# Minibinder design against a Nonomuraea secreted protein

The target was a secreted protein from Nonomuraea, possibly a single domain of it.

Target sequence: MQTTWRRIQAGAAAVGAAAAITFGVPAEAQAAVGWLHFSGHDSVLDPPKGCHRMWAPEMTVVNNTDATVSFYGDVECFTNATAIIHSGKQGPVRKLTQSYLVWR

Starting binder sequence: MSEAERKVRRQYLERRRRGFSPAEILEFLETLEEAQEGFFRERMEREDPRAVRRELRELRRGFRRYKAEAAREAAQ

The two are predicted to dock like this:
């Protein structure tokens, strides 16, 4: 259970995902800057680079971050993306999401 | 090529098809590789670590190959 949808990601920046903190300095670990909004789910501020777990049926995503975000039906960001939402864009994710990748 | 390498190739080709630059694809592959290594580390605690290490080795070969490809294209 090392996903970003928990309080750890939405809470204090100093206690982001435990695994991510262990792997690097938060400012040096590279996080996107800005808000990632999901219809029906809590928004994420400054999402860290990498794969994040969530469970979301069909939704609309607003990517107000400076990074591209891609969405996946598996839990490891390692199948074909079901949606790719570029920085500053929004769009539907029409399949169940179990993970999303914050890149660049 | 192994199934693990084929999976990485698919992700690489999908991004090329969608028009990402070679530099953007390299950043994508580095991001995905780091995430996958984390998941394999977790699996080693719950599965046979010898089998998981073999899978990870094959996956690393795939990332190495397509990161090198993207890096060569970015230098052009």
């Amino acid at each position: 259970m090392q996903t970003t949808w928990r309080r750890i990601q939405a809470g204090a920046a100093a206690v982001g995902a435990a695994a991510a903190i262990t792997f690097g300095v938060p400012a040096e670990a590279q996080a996107a800057v800005g808000w990632l909004h999901f219809s029906g789910h809590d928004s994420v501020l400054d999402p860290p680079k990498g794969c994040h777990r969530m469970w979301a049926p069909e939704m609309t995503v607003v990517n107000n971050t400076d990074a591209t975000v891609s969405f996946y039906g598996d839990v490891e960001c390692f199948t074909n993306a079901t949606a790719i939402i570029h920085s500053g864009k929004q769009g539907p994710v029409r399949k169940l999401t179990q993970s999303y990748l914050v890149w660049r | 090529m192994s199934e693990a390498e084929r999976k990485v190739r698919r992700q690489y080709l999908e991004r090329r098809r969608r028009g990402f630059s070679p530099a953007e694809i390299l950043e994508f592959l580095e991001t995905l590789e780091e995430a996958q290594e984390g998941f394999f580390r977790e699996r080693m605690e719950r599965e046979d670590p010898r089998a998981v290490r073999r899978e990870l080795r094959e996956l690393r070969r795939g990332f190495r190959r397509y990161k090198a490809e993207a890096a060569r294209e970015a230098a052009q």

All structures and binding outcomes described here were predictions, with no experimental measurements behind them.

1. The first candidate carried E34R, in the binder's helix 2. The starting design had no reliable placement on the target, so no partners could be assigned to Glu34. The mutation was predicted to be beneficial, and this candidate became the current lead. A defined complex emerged, although Arg34 only grazed the target's Gly24, too marginal a contact to explain the gain.

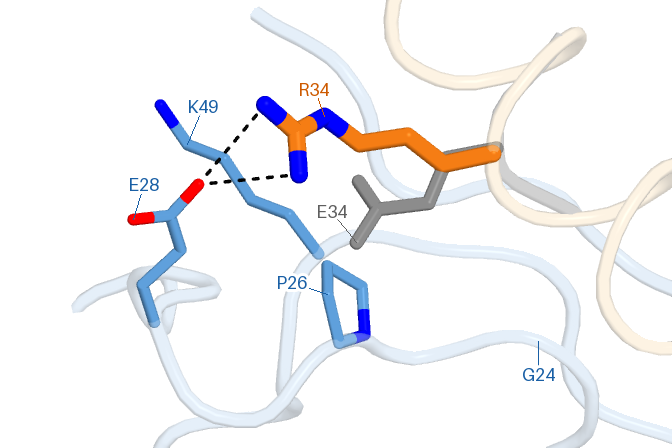
E34R is shown with the old side chain in gray, the new one in orange, and target residues Gly24, Pro26, Glu28 and Lys49 in blue. Dashes in these pictures mark polar contacts in a single prediction; only those that persist from model to model count as bonds in the text.

2. R15D reversed a charge in helix 1, where Arg15 hydrogen-bonded to the target's Ser70 and Tyr72. The candidate ranked worse than the current lead and was dropped. It could no longer be placed reliably on the target. Aspartate probably could not replace the long arginine as a hydrogen-bond donor, a loss that seemed to matter in this sequence.

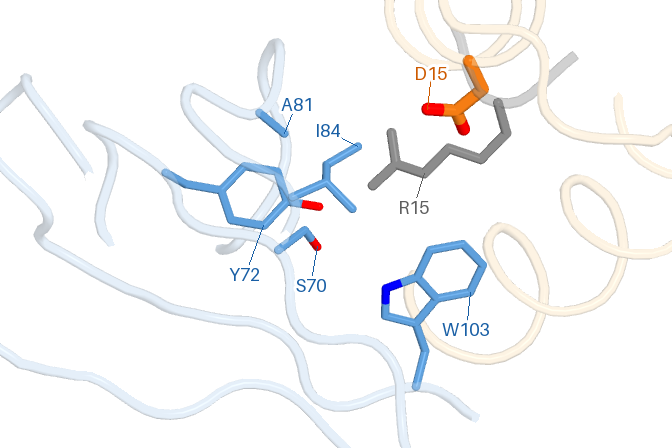
R15D is shown with target residues Ser70, Tyr72, Ala81, Ile84 and Trp103.

3. This candidate combined K7M in helix 1 with F39H in helix 2. Lys7 lay against the target's Phe78, and Phe39 against its Phe23, Cys51 and Glu76. Predicted affinity decreased sharply, and neither mutation was kept. No dependable binding mode remained. The smaller, more polar histidine may have been a poor match for the surface that phenylalanine had covered, but its effect could not be separated from that of K7M.

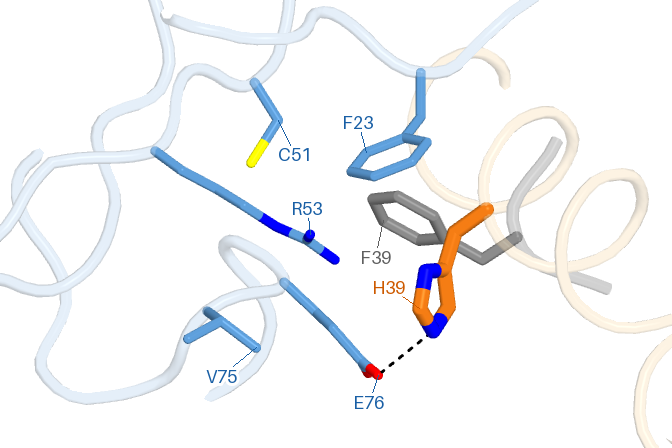
F39H is shown with target residues Phe23, Cys51, Arg53, Val75 and Glu76.

4. R10F in helix 1 and L59W in helix 3 introduced aromatic side chains. Arg10 had contacted the target's Asn80, and Leu59 had rested on Phe78 in the same target loop. The calculation disfavored the pair, leaving the current lead unchanged. The binder's position became uncertain. Either ring might have crowded the loop, though neither was tested alone.

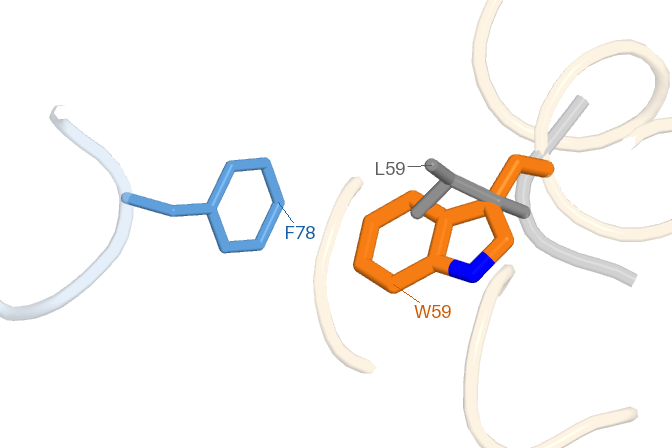
L59W is shown with the target's Phe78.

5. T31W and Q36N both fell in helix 2. Thr31 sat against the target's Leu101 and Trp103, while Gln36 hydrogen-bonded to the target backbone at Glu76 and touched Phe78. The candidate ranked far worse and was discarded. It gave no well-defined complex. Tryptophan may have been too large for the threonine's space, asparagine may have been too short to reach the backbone, or both.

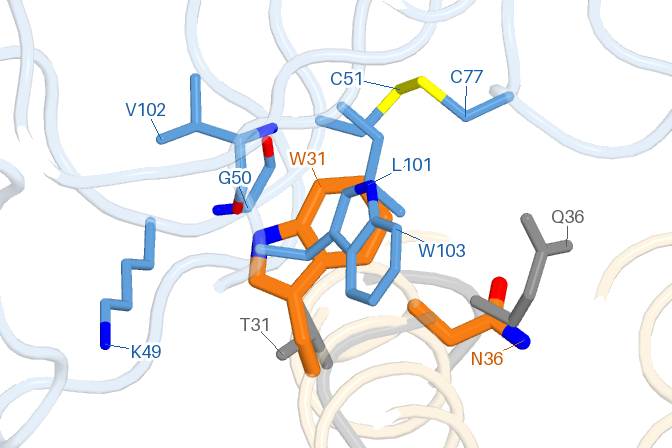
T31W and Q36N are overlaid on the earlier design's pose, with target residues including Lys49, Cys77, Leu101 and Trp103.

6. E42Y replaced a helix 2 glutamate that contacted the target's Phe23. The mutation was predicted to be deleterious and was not carried forward. With no trustworthy placement of the binder, there was no evidence that the tyrosine paired with that aromatic neighbor. Glutamate may have been better at supporting the helix, but the contacts did not establish a cause.

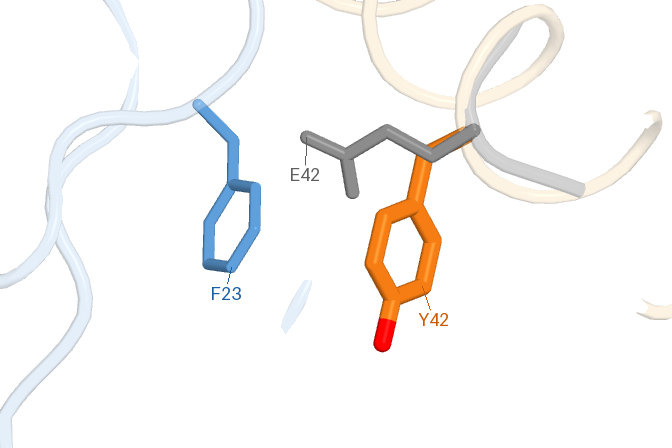
E42Y is overlaid on the earlier design's pose, with the target's Phe23.

7. F63M altered helix 3, where Phe63 leaned on the target's Phe78. Predicted affinity decreased, so the current lead stood. The candidate lacked a settled binding mode. Methionine is hydrophobic but flexible, and it probably could not reproduce the packing of a rigid ring, whether against the target or within the binder.

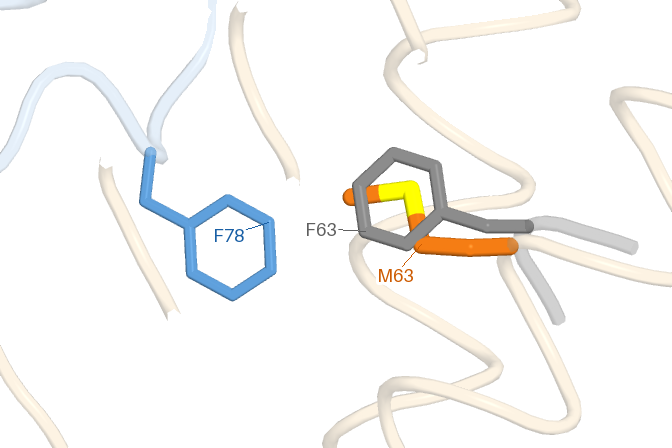
F63M is shown with the target's Phe78.

8. E14D shortened an acidic side chain in helix 1 that lay against the target's Asn80. The calculation favored it, and the candidate, now carrying E14D and E34R, became the current lead. Asp14 made only faint contact with Asn80. Keeping the charge while removing a methylene group may have eased the fit beside this loop, although no new interaction accounted for the gain.

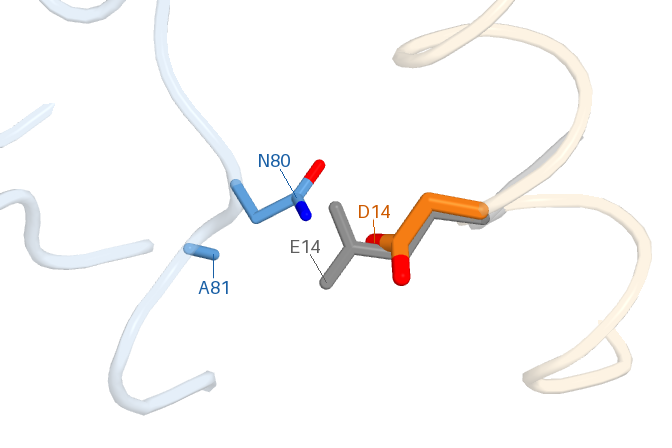
E14D is shown with target residues Asn80 and Ala81.

9. K7Y put an aromatic ring in helix 1, where Lys7 rested on the target's Phe78. The candidate ranked worse, and lysine was retained. Tyr7 still contacted Phe78 and added a hydrogen bond to its backbone, but the binder shifted. Its Thr31 gained a hydrogen bond to the target backbone at Arg104, while its Val8 and Gln11 lost their packing against Phe78 and its Arg10 left the target's Asn80. The new bonds apparently did not make up for the packing lost along helix 1.

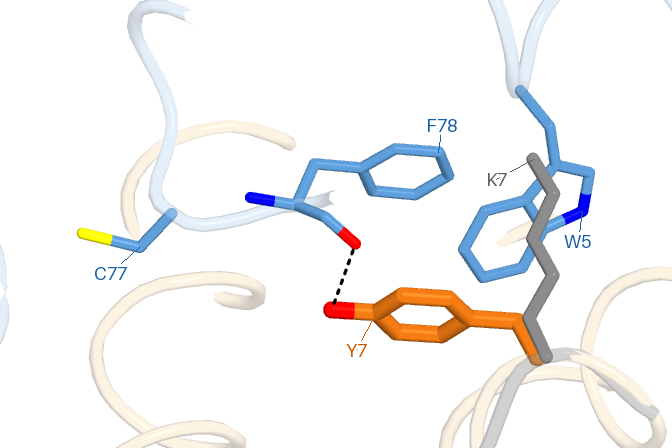
K7Y is shown with the old binder overlaid on the new pose, alongside target residues Trp5, Cys77 and Phe78.

10. This candidate paired R15D in helix 1 with R34E, which restored the starting residue in helix 2. Arg15 hydrogen-bonded to the target's Tyr72 and lay against its Ile84 and Trp103, whereas Arg34 had no consistent target partner. Predicted affinity increased greatly, and the candidate became the current lead, with E14D also retained. Asp15 only brushed Trp103, but Glu34 formed a salt bridge with the target's Lys49, which the binder's Glu27 gave up. The binder's Thr31 gained contact with Lys49 and a hydrogen bond to the Trp103 backbone, and its Glu24 lost contact with the target's Arg104. Better charge pairing around Lys49 was a plausible reason, but neither mutation could be credited alone. Since R15D had been disfavored in candidate 2, and removing Glu34 had been favored in candidate 1, the effects evidently depended on the surrounding sequence.

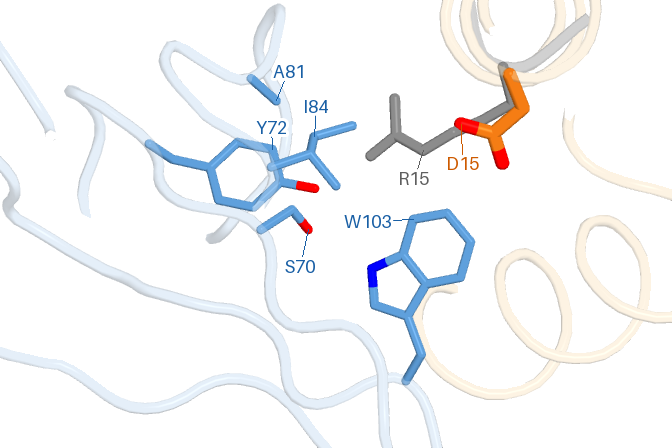
R15D is shown with target residues Ser70, Tyr72, Ala81, Ile84 and Trp103.

11. F63S placed a small polar residue in helix 3, where Phe63 now made only glancing contact with the target's Phe78. The mutation was strongly disfavored and was dropped. No reliable complex was obtained. Such a light contact hardly explained the penalty, so this result and that of F63M suggested that the ring helped hold the binder's own helices in place.

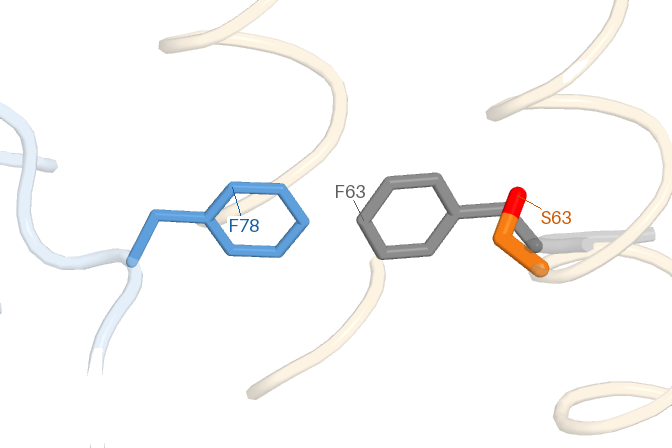
F63S is overlaid on the earlier design's pose, with the target's Phe78.

12. F20H, in the loop after helix 1, was combined with F28Y in helix 2. Phe20 covered the target's Ile84, His86 and Trp103, and Phe28 met its Leu101 and Trp103. The candidate ranked far worse, and both phenylalanines stayed. The new rings kept the same partners, Tyr28 added a hydrogen bond to the target's Tyr72, and the binder's Phe63 settled against the target's Phe78. The contacts alone therefore did not explain the result. Burying polar groups on this largely hydrophobic patch may have been costly at either position or both.

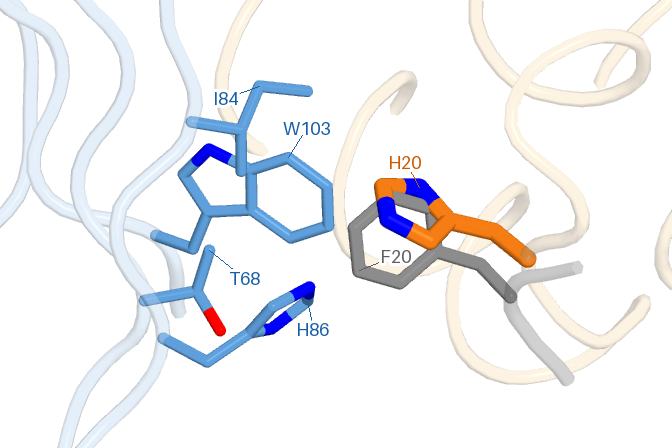
F20H is shown with target residues Thr68, Ile84, His86 and Trp103.

13. E27A trimmed a helix 2 glutamate that lay along the target's Arg104 and formed a salt bridge with it. A large decrease in predicted affinity followed, and the current lead was kept. Ala27 scarcely reached Arg104. Loss of the charge pair, together with the packing of the longer side chain, was the likely cause.

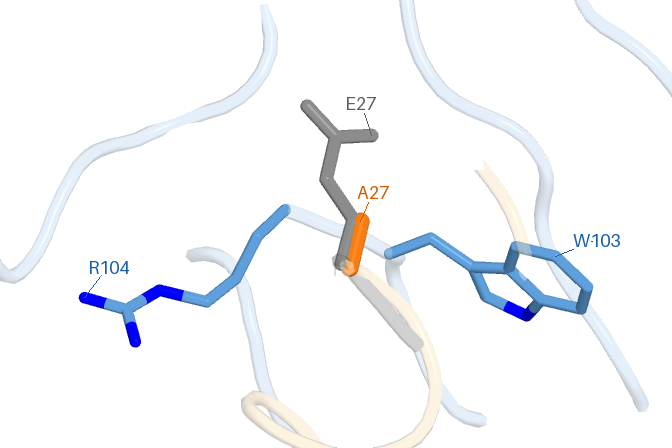
E27A is shown with target residues Trp103 and Arg104.

14. D15M introduced a hydrophobic side chain in helix 1, where Asp15 only skimmed the target's Trp103. The mutation was predicted to be roughly neutral and was not adopted. Met15 nestled against the target's Ile84 and Trp103, and the binder's Gln11 gained contact with the target's Thr79. Meanwhile, the hydrogen bond from the binder's Thr31 moved along the target backbone from Trp103 to Arg104, and the binder's Glu27 lost its salt bridge to Arg104. These gains and losses may have cancelled out.

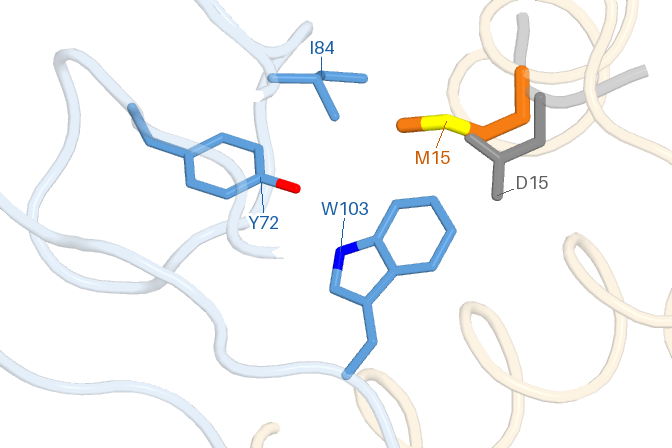
D15M is shown with target residues Tyr72, Ile84 and Trp103.

15. L32I exchanged a helix 2 leucine for its isomer at a site touching the target's Cys77 and Phe78. The calculation strongly disfavored the change, so leucine remained. The binder no longer had a dependable position on the target. Isoleucine branches closer to the backbone and is less favorable in helices, so it may have spoiled the local fit despite its similar size and hydrophobicity.

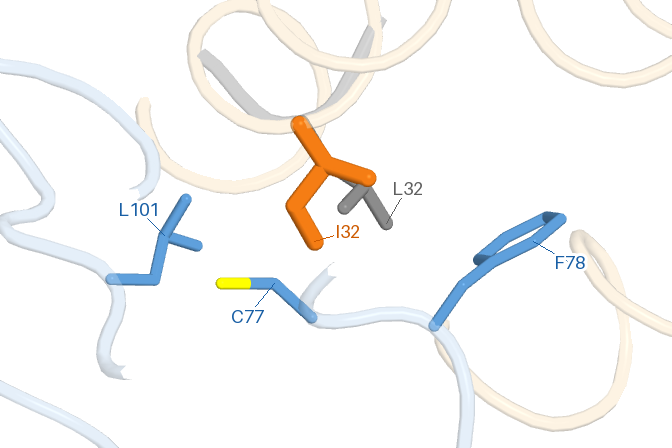
L32I is overlaid on the earlier design's pose, with target residues Cys77, Phe78 and Leu101.

16. E42P changed helix 2 at a position where Glu42 now had no persistent target contact. It was predicted to be highly deleterious and was rejected. Pro42 likewise had no stable partner, and the hydrogen bond from the binder's Thr31 moved from the target's Trp103 backbone to that of Arg104. The same switch had accompanied a neutral result in candidate 14, making it a weak explanation. More probably, proline, which lacks a backbone amide hydrogen, disturbed the helix.

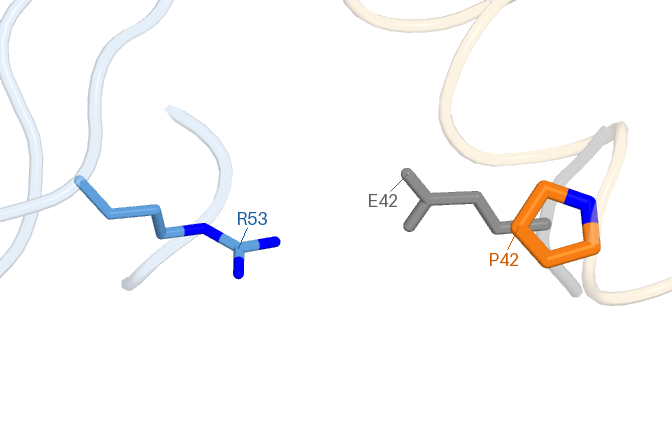
E42P is shown with the target's Arg53.

The best design overall was candidate 10, which ranked far better than the start and had a well-defined predicted interface. Because position 34 had returned to glutamate, it differed from the start only by E14D and R15D.

Final binder sequence: MSEAERKVRRQYLDDRRRGFSPAEILEFLETLEEAQEGFFRERMEREDPRAVRRELRELRRGFRRYKAEAAREAAQ

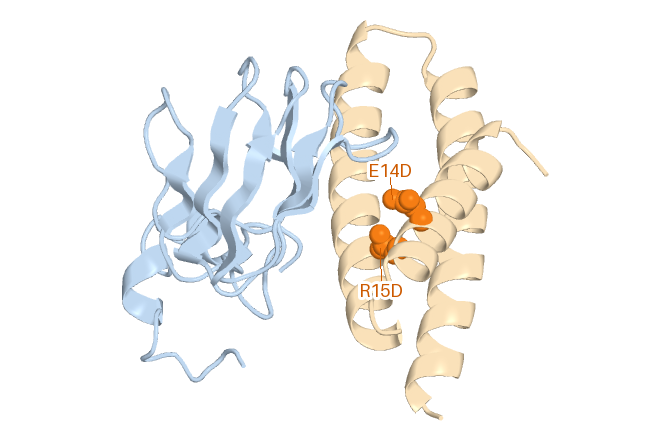
The whole final complex is shown with the target in pale blue, the binder in pale orange, and the side chains changed by E14D and R15D as orange spheres.

The predictions favored a binder that covered two largely hydrophobic areas of the target. At the first, the binder's Arg18, Phe20, Phe28 and Thr31 lay over the target's Ile84, His86, Leu101 and Trp103. At the second, the binder's Lys7, Gln11, Leu32, Gln36 and Leu59 surrounded the target's Phe78, with the binder's Phe39 nearby on the target's Cys51 and Glu76. Single mutations supported lysine over tyrosine at position 7 and leucine over isoleucine at 32. The preferences for phenylalanine at 20, 28 and 39, threonine at 31, glutamine at 36 and leucine at 59 were less certain, because they came from paired mutations.

Around these areas, the favored design used Gln11, Thr31 and Gln36 to hydrogen-bond to the target backbone at Thr79, Trp103 and Glu76, respectively. Its glutamates at 27 and 34 paired with the target's Arg104 and Lys49, with the clearest evidence at 27. Aspartate was preferred to glutamate at binder position 14, and position 15 accepted aspartate or methionine once Asp14 and Glu34 were present. The calculations also favored keeping the binder's Glu42 and Phe63, possibly to support its fold. They argued against proline in helix 2, bulkier residues around the target's Phe78, and more polar rings on the hydrophobic patch, even when a candidate gained a hydrogen bond.